# Nanobody swaps against an archaeal NifU family SUF system FeS assembly protein

Target sequence: MSWTYNDEVMDRYQNPVKNGRMDNCDIKIDEASTTCGDKVVLYIKTNGNKIEDMRWEGDGCILSVVSTDLFCENSIGKEIRSIKETDDLAFVENFPVKISPGRINCVLLPLRAFRRGAKEK

Starting nanobody, numbered sequentially along the chain: QVQLVESGGGLVQAGGSLRLSCAASGRTSGIFFMGWFRQAPGKEREFVAAIRWRGDTTYYADSVKGRFTISRDNAKNTVYLQMNSLKPEDTAVYYCAADRGFRVSRSDSDYDYWGQGTQVTVSS

A model of the two together, with the target as the first chain:
């Protein structure tokens, strides 16, 4: 029954919990999607090797918004290395609904942005 | 924001079987793994089993492989631990846990939400 998974995705799209800028962040990451023109900015505050807080701003499709908000929320308290070592398939499998091959890049946007940006000091 | 409630514990004879349940409620959209841990008196809490919330992948401690099976019922937001061929050393408080992490973990410090526990006692 597809309305149940749509409710979960739509609720987060309409009520994101980590959307907004962070003025005193330790790392700021800009990333553009290669698929649909989606853009995300990640704001990351760290405590040692762990994420203390992560927030985002962006312009994109429902999938990019929901994926980015989930990514930010779920990264809090986790080690940077652990997040970077998450493979693409495992990350997509965690998403609340099945993702067609043409939409995978929208879901992977925040993970790929993090991997590229967190390499820099 | 997520509540976990275990049930199904009790007293069982060695060689017997028991099924534990863990019902999840609240904001479950961010849960990626569900797991079971156990703690015997005077011992550290140890990993028992875990399952990917949106998939079939399961993970087990060596001490329970072949005897315990973790499963889920997405319609009920519930995870089960079927425990067969129980031994006295399986006696412990069993805890359900949920993890927002992107990869499975066997460390209790990585799990974000916990139930209050249910007692399993295996008599000889």
């Amino acid at each position: 029954m597809s309305w149940t998974y749509n409710d979960e995705v739509m609720d987060r799209y309409q009520n994101p919990v980590k959307n907004g800028r962070m003025d005193n962040c330790d790392i700021k990451i800009d990333e553009a999607s290669t698929t649909c023109g989606d853009k995300v900015v990640l704001y990351i505050k760290t405590n040692g090797n762990k994420i203390e807080d992560m927030r985002w701003e962006g312009d994109g499709c429902i999938l990019s918004v929901v994926s980015t908000d989930l990514f930010c929320e779920n990264s809090i308290g986790k080690e940077i290395r652990s997040i970077k070592e998450t493979d693409d398939l495992a990350f997509v499998e965690n998403f609340p609904v099945k993702i067609s091959p043409g939409r995978i890049n929208c879901v992977l946007l925040p993970l790929r942005a993090f991997r590229r940006g967190a390499k820099e000091k | 924001q997520v509540q976990l409630v275990e049930s199904g514990g009790g007293l069982v004879q060695a060689g017997g079987s028991l099924r534990l349940s863990c019902a999840a409620s609240g904001r479950t959209s961010g849960i990626f793994f569900m797991g079971w841990f156990r703690q015997a008196p005077g011992k550290e809490r140890e990993f028992v089993a875990a399952i990917r919330w949106r998939g079939d992948t399961t993970y087990y401690a060596d001490s329970v492989k072949g005897r315990f099976t973790i499963s889920r019922d997405n319609a009920k937001n519930t995870v089960y631990l079927q425990m067969n061929s129980l031994k006295p050393e399986d006696t412990a408080v069993y805890y359900c846990a949920a993890d927002r992490g992107f990869r499975v973990s066997r460390s209790d410090s990585d799990y974000d939400y916990w139930g209050q526990g249910t007692q399993v006692t295996v008599s000889s």

All structures and outcomes here were computed by prediction, and none was measured.

## Round 1: D112E

The binder's D112, in CDR3, formed a salt bridge with target K78. With D112E, modelled binding dropped. The binder could not be placed reliably, so the cause was unclear, though keeping the charge was evidently not enough. The starting design remained the template.

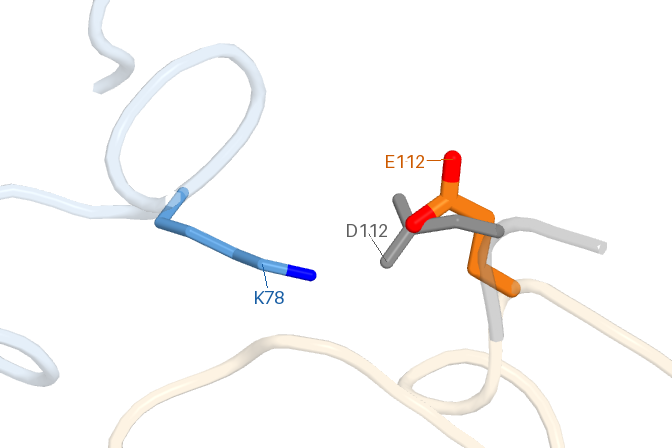
D112E beside target K78, with the old side chain in gray, the new one in orange and the target in blue. The close-ups each come from a single predicted structure, whose polar contacts are dashed; the discussion ignores those that don't recur across predictions.

## Round 2: R52K/F102L

In CDR2, R52 made a salt bridge with target E93 and a hydrogen bond to N94. In CDR3, F102 lay against target F71, N74, S75, I83, T86 and F91. When R52K/F102L went in, predicted affinity fell sharply. No dependable pose emerged, and the effects of the swaps could not be separated. Both were dropped.

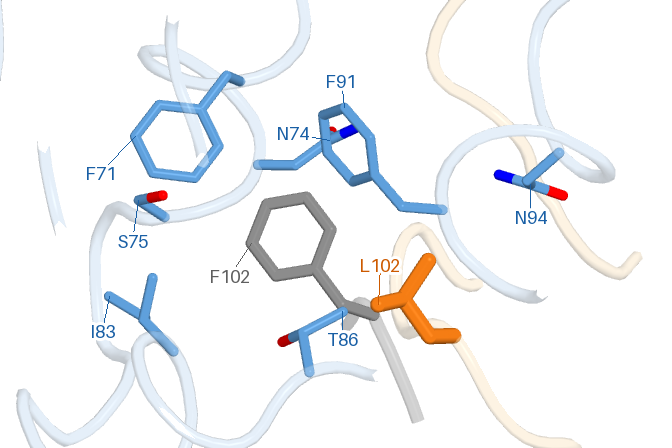
F102L among target F71, N74, S75, I83, T86, F91 and N94.

## Round 3: G101S

G101 in CDR3 only grazed target K78. G101S was predicted to be highly detrimental to binding and was discarded. The pose became uncertain. Glycine allows backbone angles that serine disfavors, so the loop may have needed that freedom.

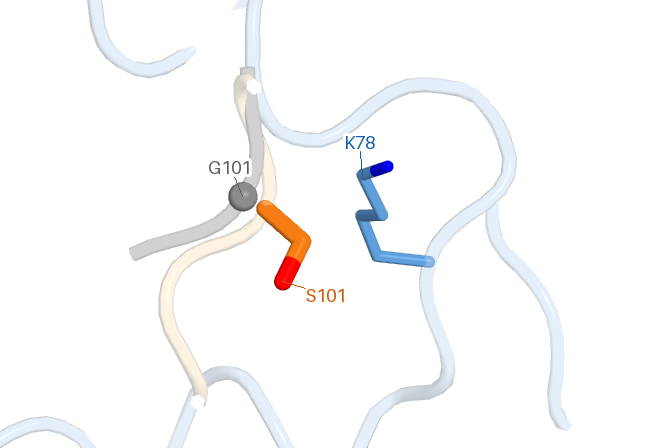
G101S near target K78.

## Round 4: R52N

This swap put a short, neutral amide in place of the arginine that bonded to target E93 and N94. Evaluating R52N suggested much better binding, and it became the template.

N52 hydrogen-bonded to the target's E93 backbone and to N94, which it also rested against. Binder F32 left target N74 for F91 and F95, while binder T28 gained a bond to target E8 and binder R54 lost its bonds to E8 and N94. The shorter side chain may have let the loops settle against the target's aromatic residues, outweighing the lost salt bridges.

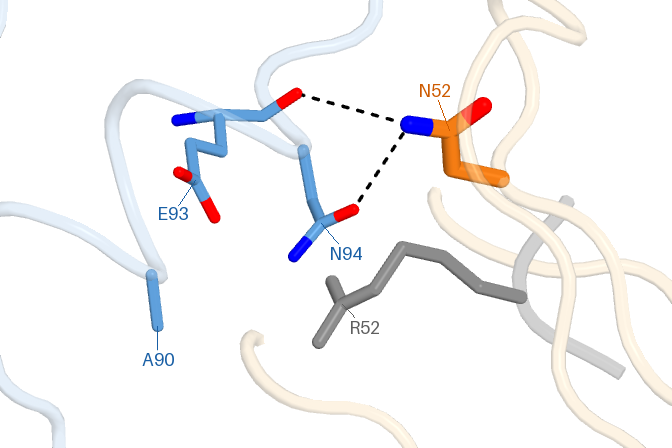
R52N with target A90, E93 and N94.

## Round 5: G30I

G30 in CDR1 hydrogen-bonded through its backbone to target N74. With G30I, modelled binding dropped steeply, and the template was unchanged. I30 leaned on target E73, but the backbone bond was gone. Binder T28, S29 and F32 also lost contacts with target E8, R12 and F91, respectively. In this background, the added bulk seemed to displace CDR1.

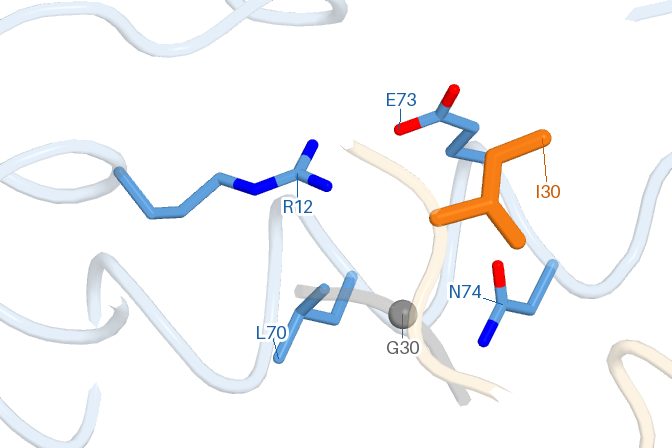
G30I with target R12, L70, E73 and N74.

## Round 6: G30I/R103D

G30, with its backbone bond to target N74, was swapped again, together with CDR3's R103, which formed a salt bridge with target E85. When G30I/R103D went in, predicted affinity rose, and the pair entered the template.

I30 touched target E73 while keeping the N74 bond, and D103 rested on target A90. Binder F32 reached target L70, and binder R100 added bonds to the backbone of target N74 and I76. The CDR1 contacts lost in round 5 were lost here too. Comparing the rounds showed that R103D helped when I30 was present, perhaps by letting CDR3 reseat, but it was never tested with G30.

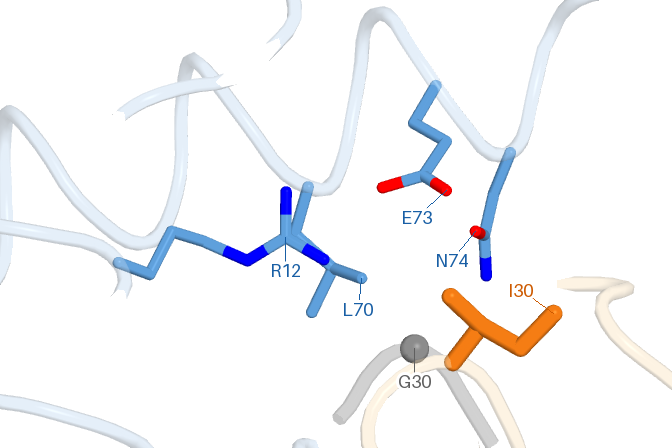
G30I, from the paired swap, with target R12, L70, E73 and N74.

## Round 7: F33Y

F33 in CDR1 sat against target N94. F33Y was predicted to be strongly detrimental to binding and was left out. Y33 hydrogen-bonded to N94, but binder N52 lost its own bond to that residue, and binder F32 and R54 came away from target P96 and V97. The hydroxyl probably competed with N52.

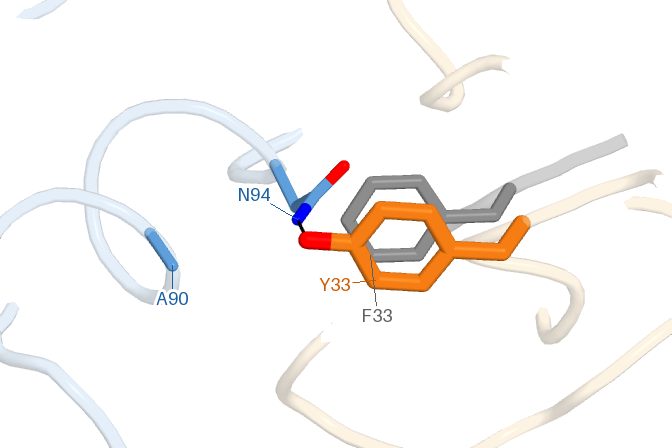
F33Y with target A90 and N94.

## Round 8: D56Y

D56 in CDR2 only brushed target E93. Evaluating D56Y suggested poorer binding, so the template stood. Y56 was just as marginal a contact. Elsewhere, binder F32 traded target P96 for F91, binder F33 left target N94, and binder R54 shifted a backbone bond from target E93 to N94. The ring's effect appeared to be indirect.

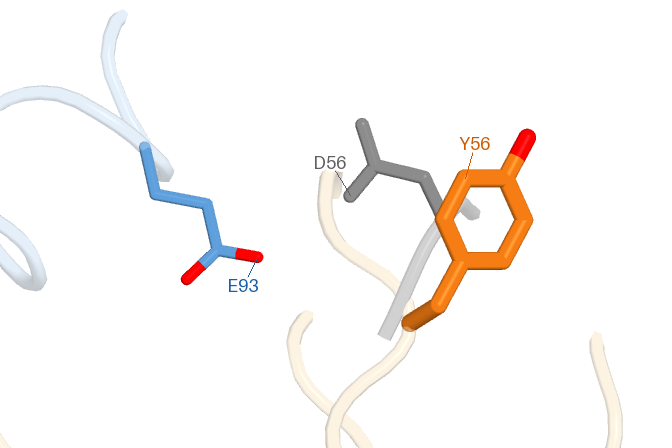
D56Y near target E93.

## Round 9: D56E

The same aspartate, at the fringe of target E93, was lengthened by a methylene. With D56E, modelled binding rose, and the swap joined the template. E56 had no lasting contact with the target, but binder W53 now lay against target P96. A small adjustment of CDR2 was plausible, though E56's own contacts did not explain the gain.

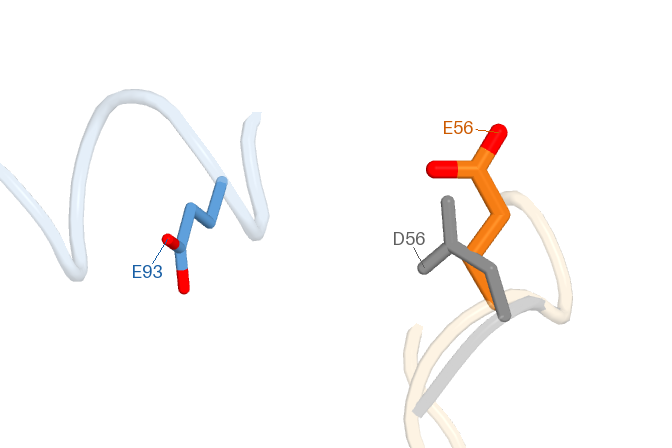
D56E near target E93.

## Round 10: W53R

W53 in CDR2 rested on P96, in a target loop. When W53R went in, predicted affinity fell sharply, and tryptophan was retained. R53 still touched P96, and added a salt bridge with target E8 and a backbone bond to N94. However, binder I30 lost target L70, and binder F32 lost target F95 and P96. The new polar contacts apparently came at the cost of more valuable nonpolar packing.

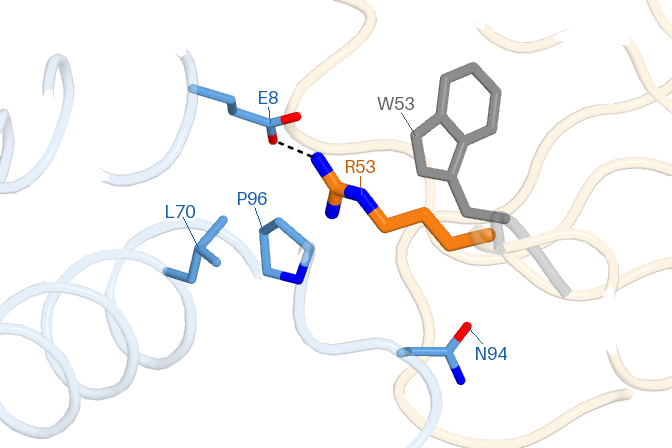
W53R with target E8, L70, N94 and P96.

## Round 11: F33S

Here the ring lying against target N94 was cut back to a small polar side chain. F33S was predicted to be very detrimental to binding and was rejected. S33 scarcely reached N94, binder I30 lost target L70 and N74, and binder F32 lost target F95. The phenyl ring probably braced CDR1 as well as covering N94.

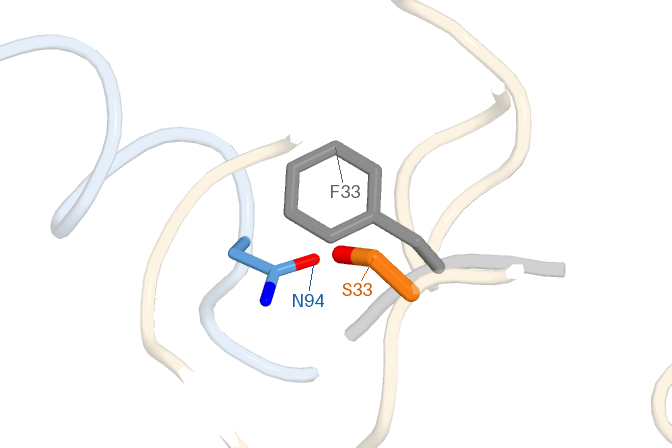
F33S near target N94.

## Round 12: R27Q

R27 in CDR1 formed a salt bridge with target E73 but also sat near the positive target R12. Evaluating R27Q suggested poorer binding, so arginine stayed. Q27 kept a hydrogen bond to E73. The salt bridge was apparently worth more than relief from the repulsion.

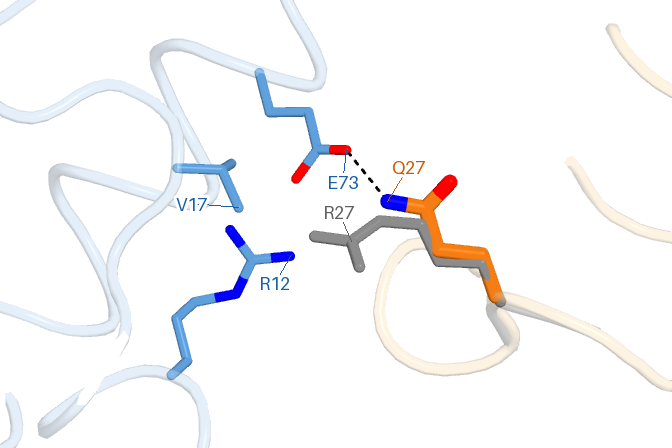
R27Q with target R12, V17 and E73.

## Round 13: F33Y

F33 still lay against target N94, in a template that now carried E56. With F33Y, modelled binding again dropped steeply, and the swap was set aside. Y33 both touched and hydrogen-bonded to N94, while binder N52 lost its bond there and binder F32 lost target F95 and P96. This repeated pattern supported the idea of competition for N94.

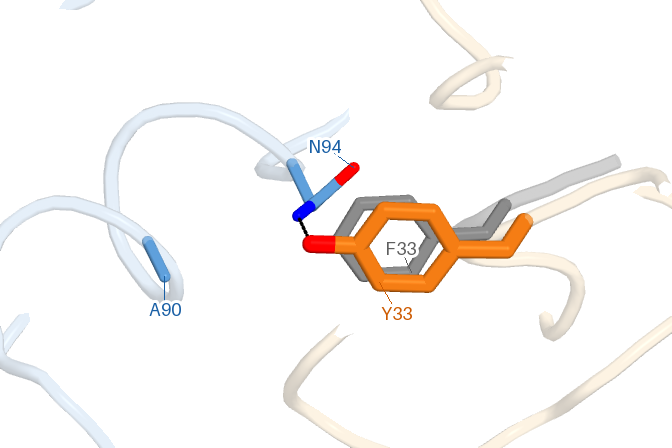
F33Y on the E56 template, with target A90 and N94.

## Round 14: W53G

This swap removed the side chain that covered target P96. When W53G went in, predicted affinity fell, and the template was kept. G53 made no stable contact, and nothing else changed notably. The cost probably reflected the lost packing of an aromatic ring on proline.

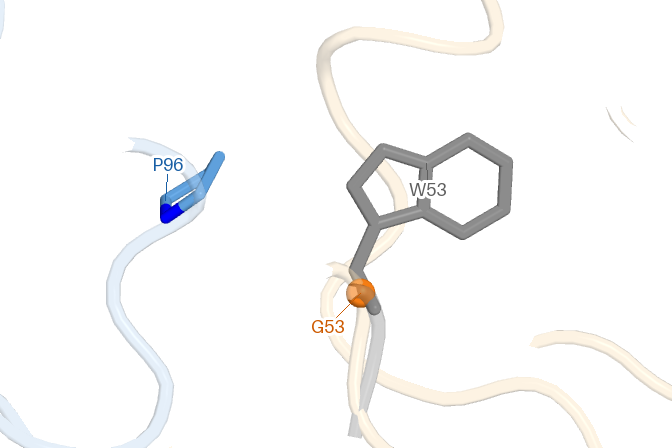
W53G near target P96.

## Round 15: I30V

In this template, I30 touched target L70 and bonded through its backbone to N74. I30V was predicted to be roughly neutral for binding, so isoleucine stayed. V30 preserved both contacts, although binder R54 lost target V97. Either branched side chain seemed able to reach L70.

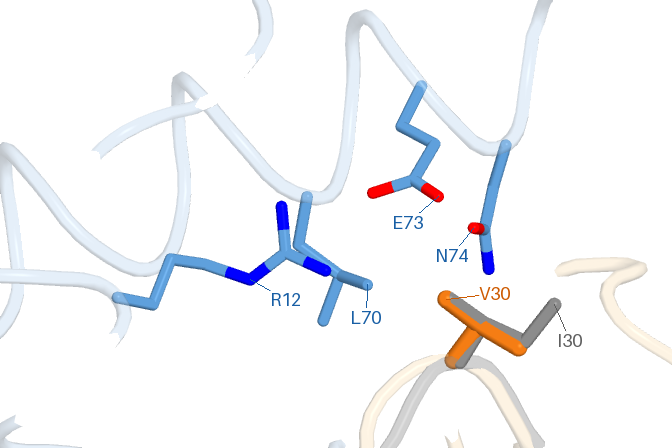
I30V with target R12, L70, E73 and N74.

## Round 16: F102M

F102 nestled against target F71, N74, T86 and F91. Evaluating F102M suggested far poorer binding, and it was not adopted. With no trustworthy pose, new contacts could not be assigned. A flexible methionine probably could not replace a flat ring among the target's aromatics, which was also consistent with the result for R52K/F102L.

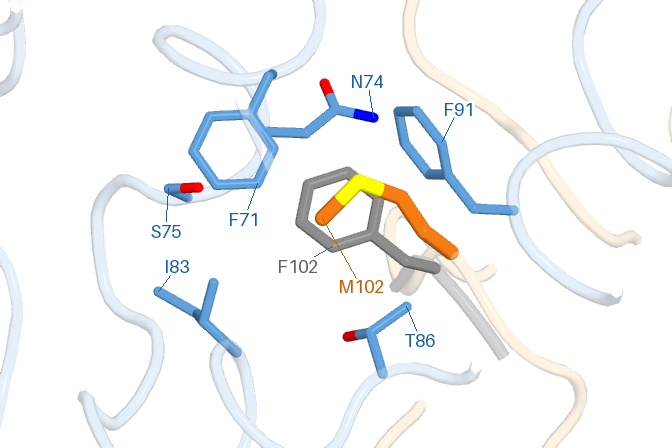
F102M among target F71, N74, S75, I83, T86 and F91.

## Round 17: R54Q

R54 in CDR2 hydrogen-bonded to the backbone of target E93 and F95 and stretched along P96, V97 and K98. R54Q lowered modelled binding and was not kept. Q54 retained only the F95 bond, probably because it lacked arginine's reach and multiple donors.

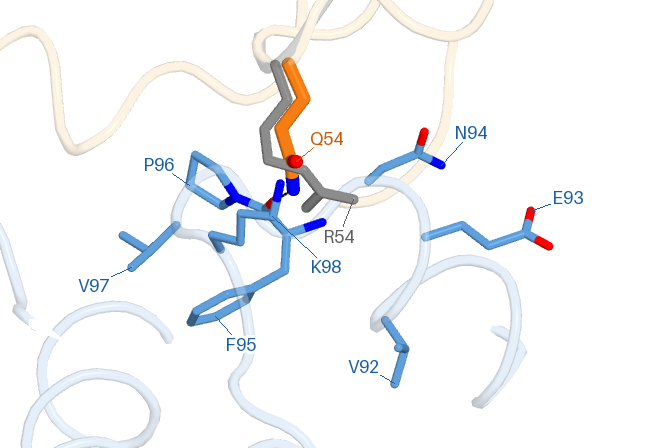
R54Q beside target residues V92 through K98.

## The resulting design

The best design was the template from round 9, carrying G30I/R52N/D56E/R103D. It was predicted to bind far better than the start, with a confidently modelled interface.

Final sequence: QVQLVESGGGLVQAGGSLRLSCAASGRTSIIFFMGWFRQAPGKEREFVAAINWRGETTYYADSVKGRFTISRDNAKNTVYLQMNSLKPEDTAVYYCAADRGFDVSRSDSDYDYWGQGTQVTVSS

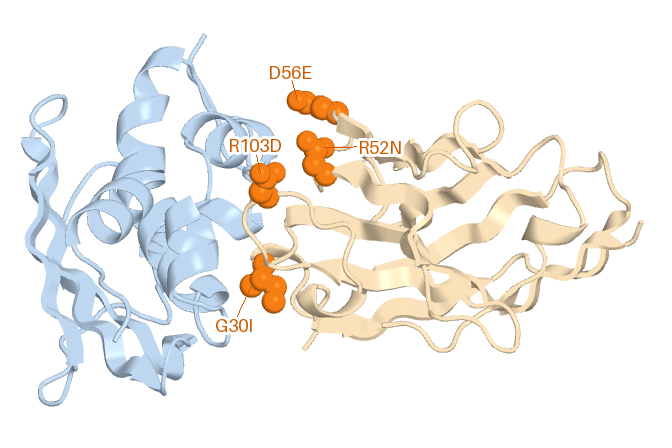
The whole final complex, with the target in pale blue, the binder in pale orange and the side chains that differ from the start as orange spheres.

## What the target wants from a binder

The predictions favored aromatic packing at the center. Binder F102 met target F71 and F91, binder F32 spanned target L70, F91, F95 and P96, and binder W53 covered target P96. Target N94 was best served by a plain phenyl ring at binder position 33 and an asparagine at 52.

Around that core, the predictions favored arginine at binder position 54 for the target's E93–K98 stretch, arginine at 27 for target E73, and aspartate at 112 for target K78. Binder R100 bonded to the backbone of target E73, N74 and I76, though neither it nor F32 was varied. Isoleucine or valine suited binder position 30 when D103 was present, and glutamate was preferred at 56.

The swaps to avoid, by these predictions, were those that replaced the tested aromatics, added a hydroxyl at binder position 33, or gave G101 a side chain. New hydrogen bonds and salt bridges did not pay when they came with lost packing nearby.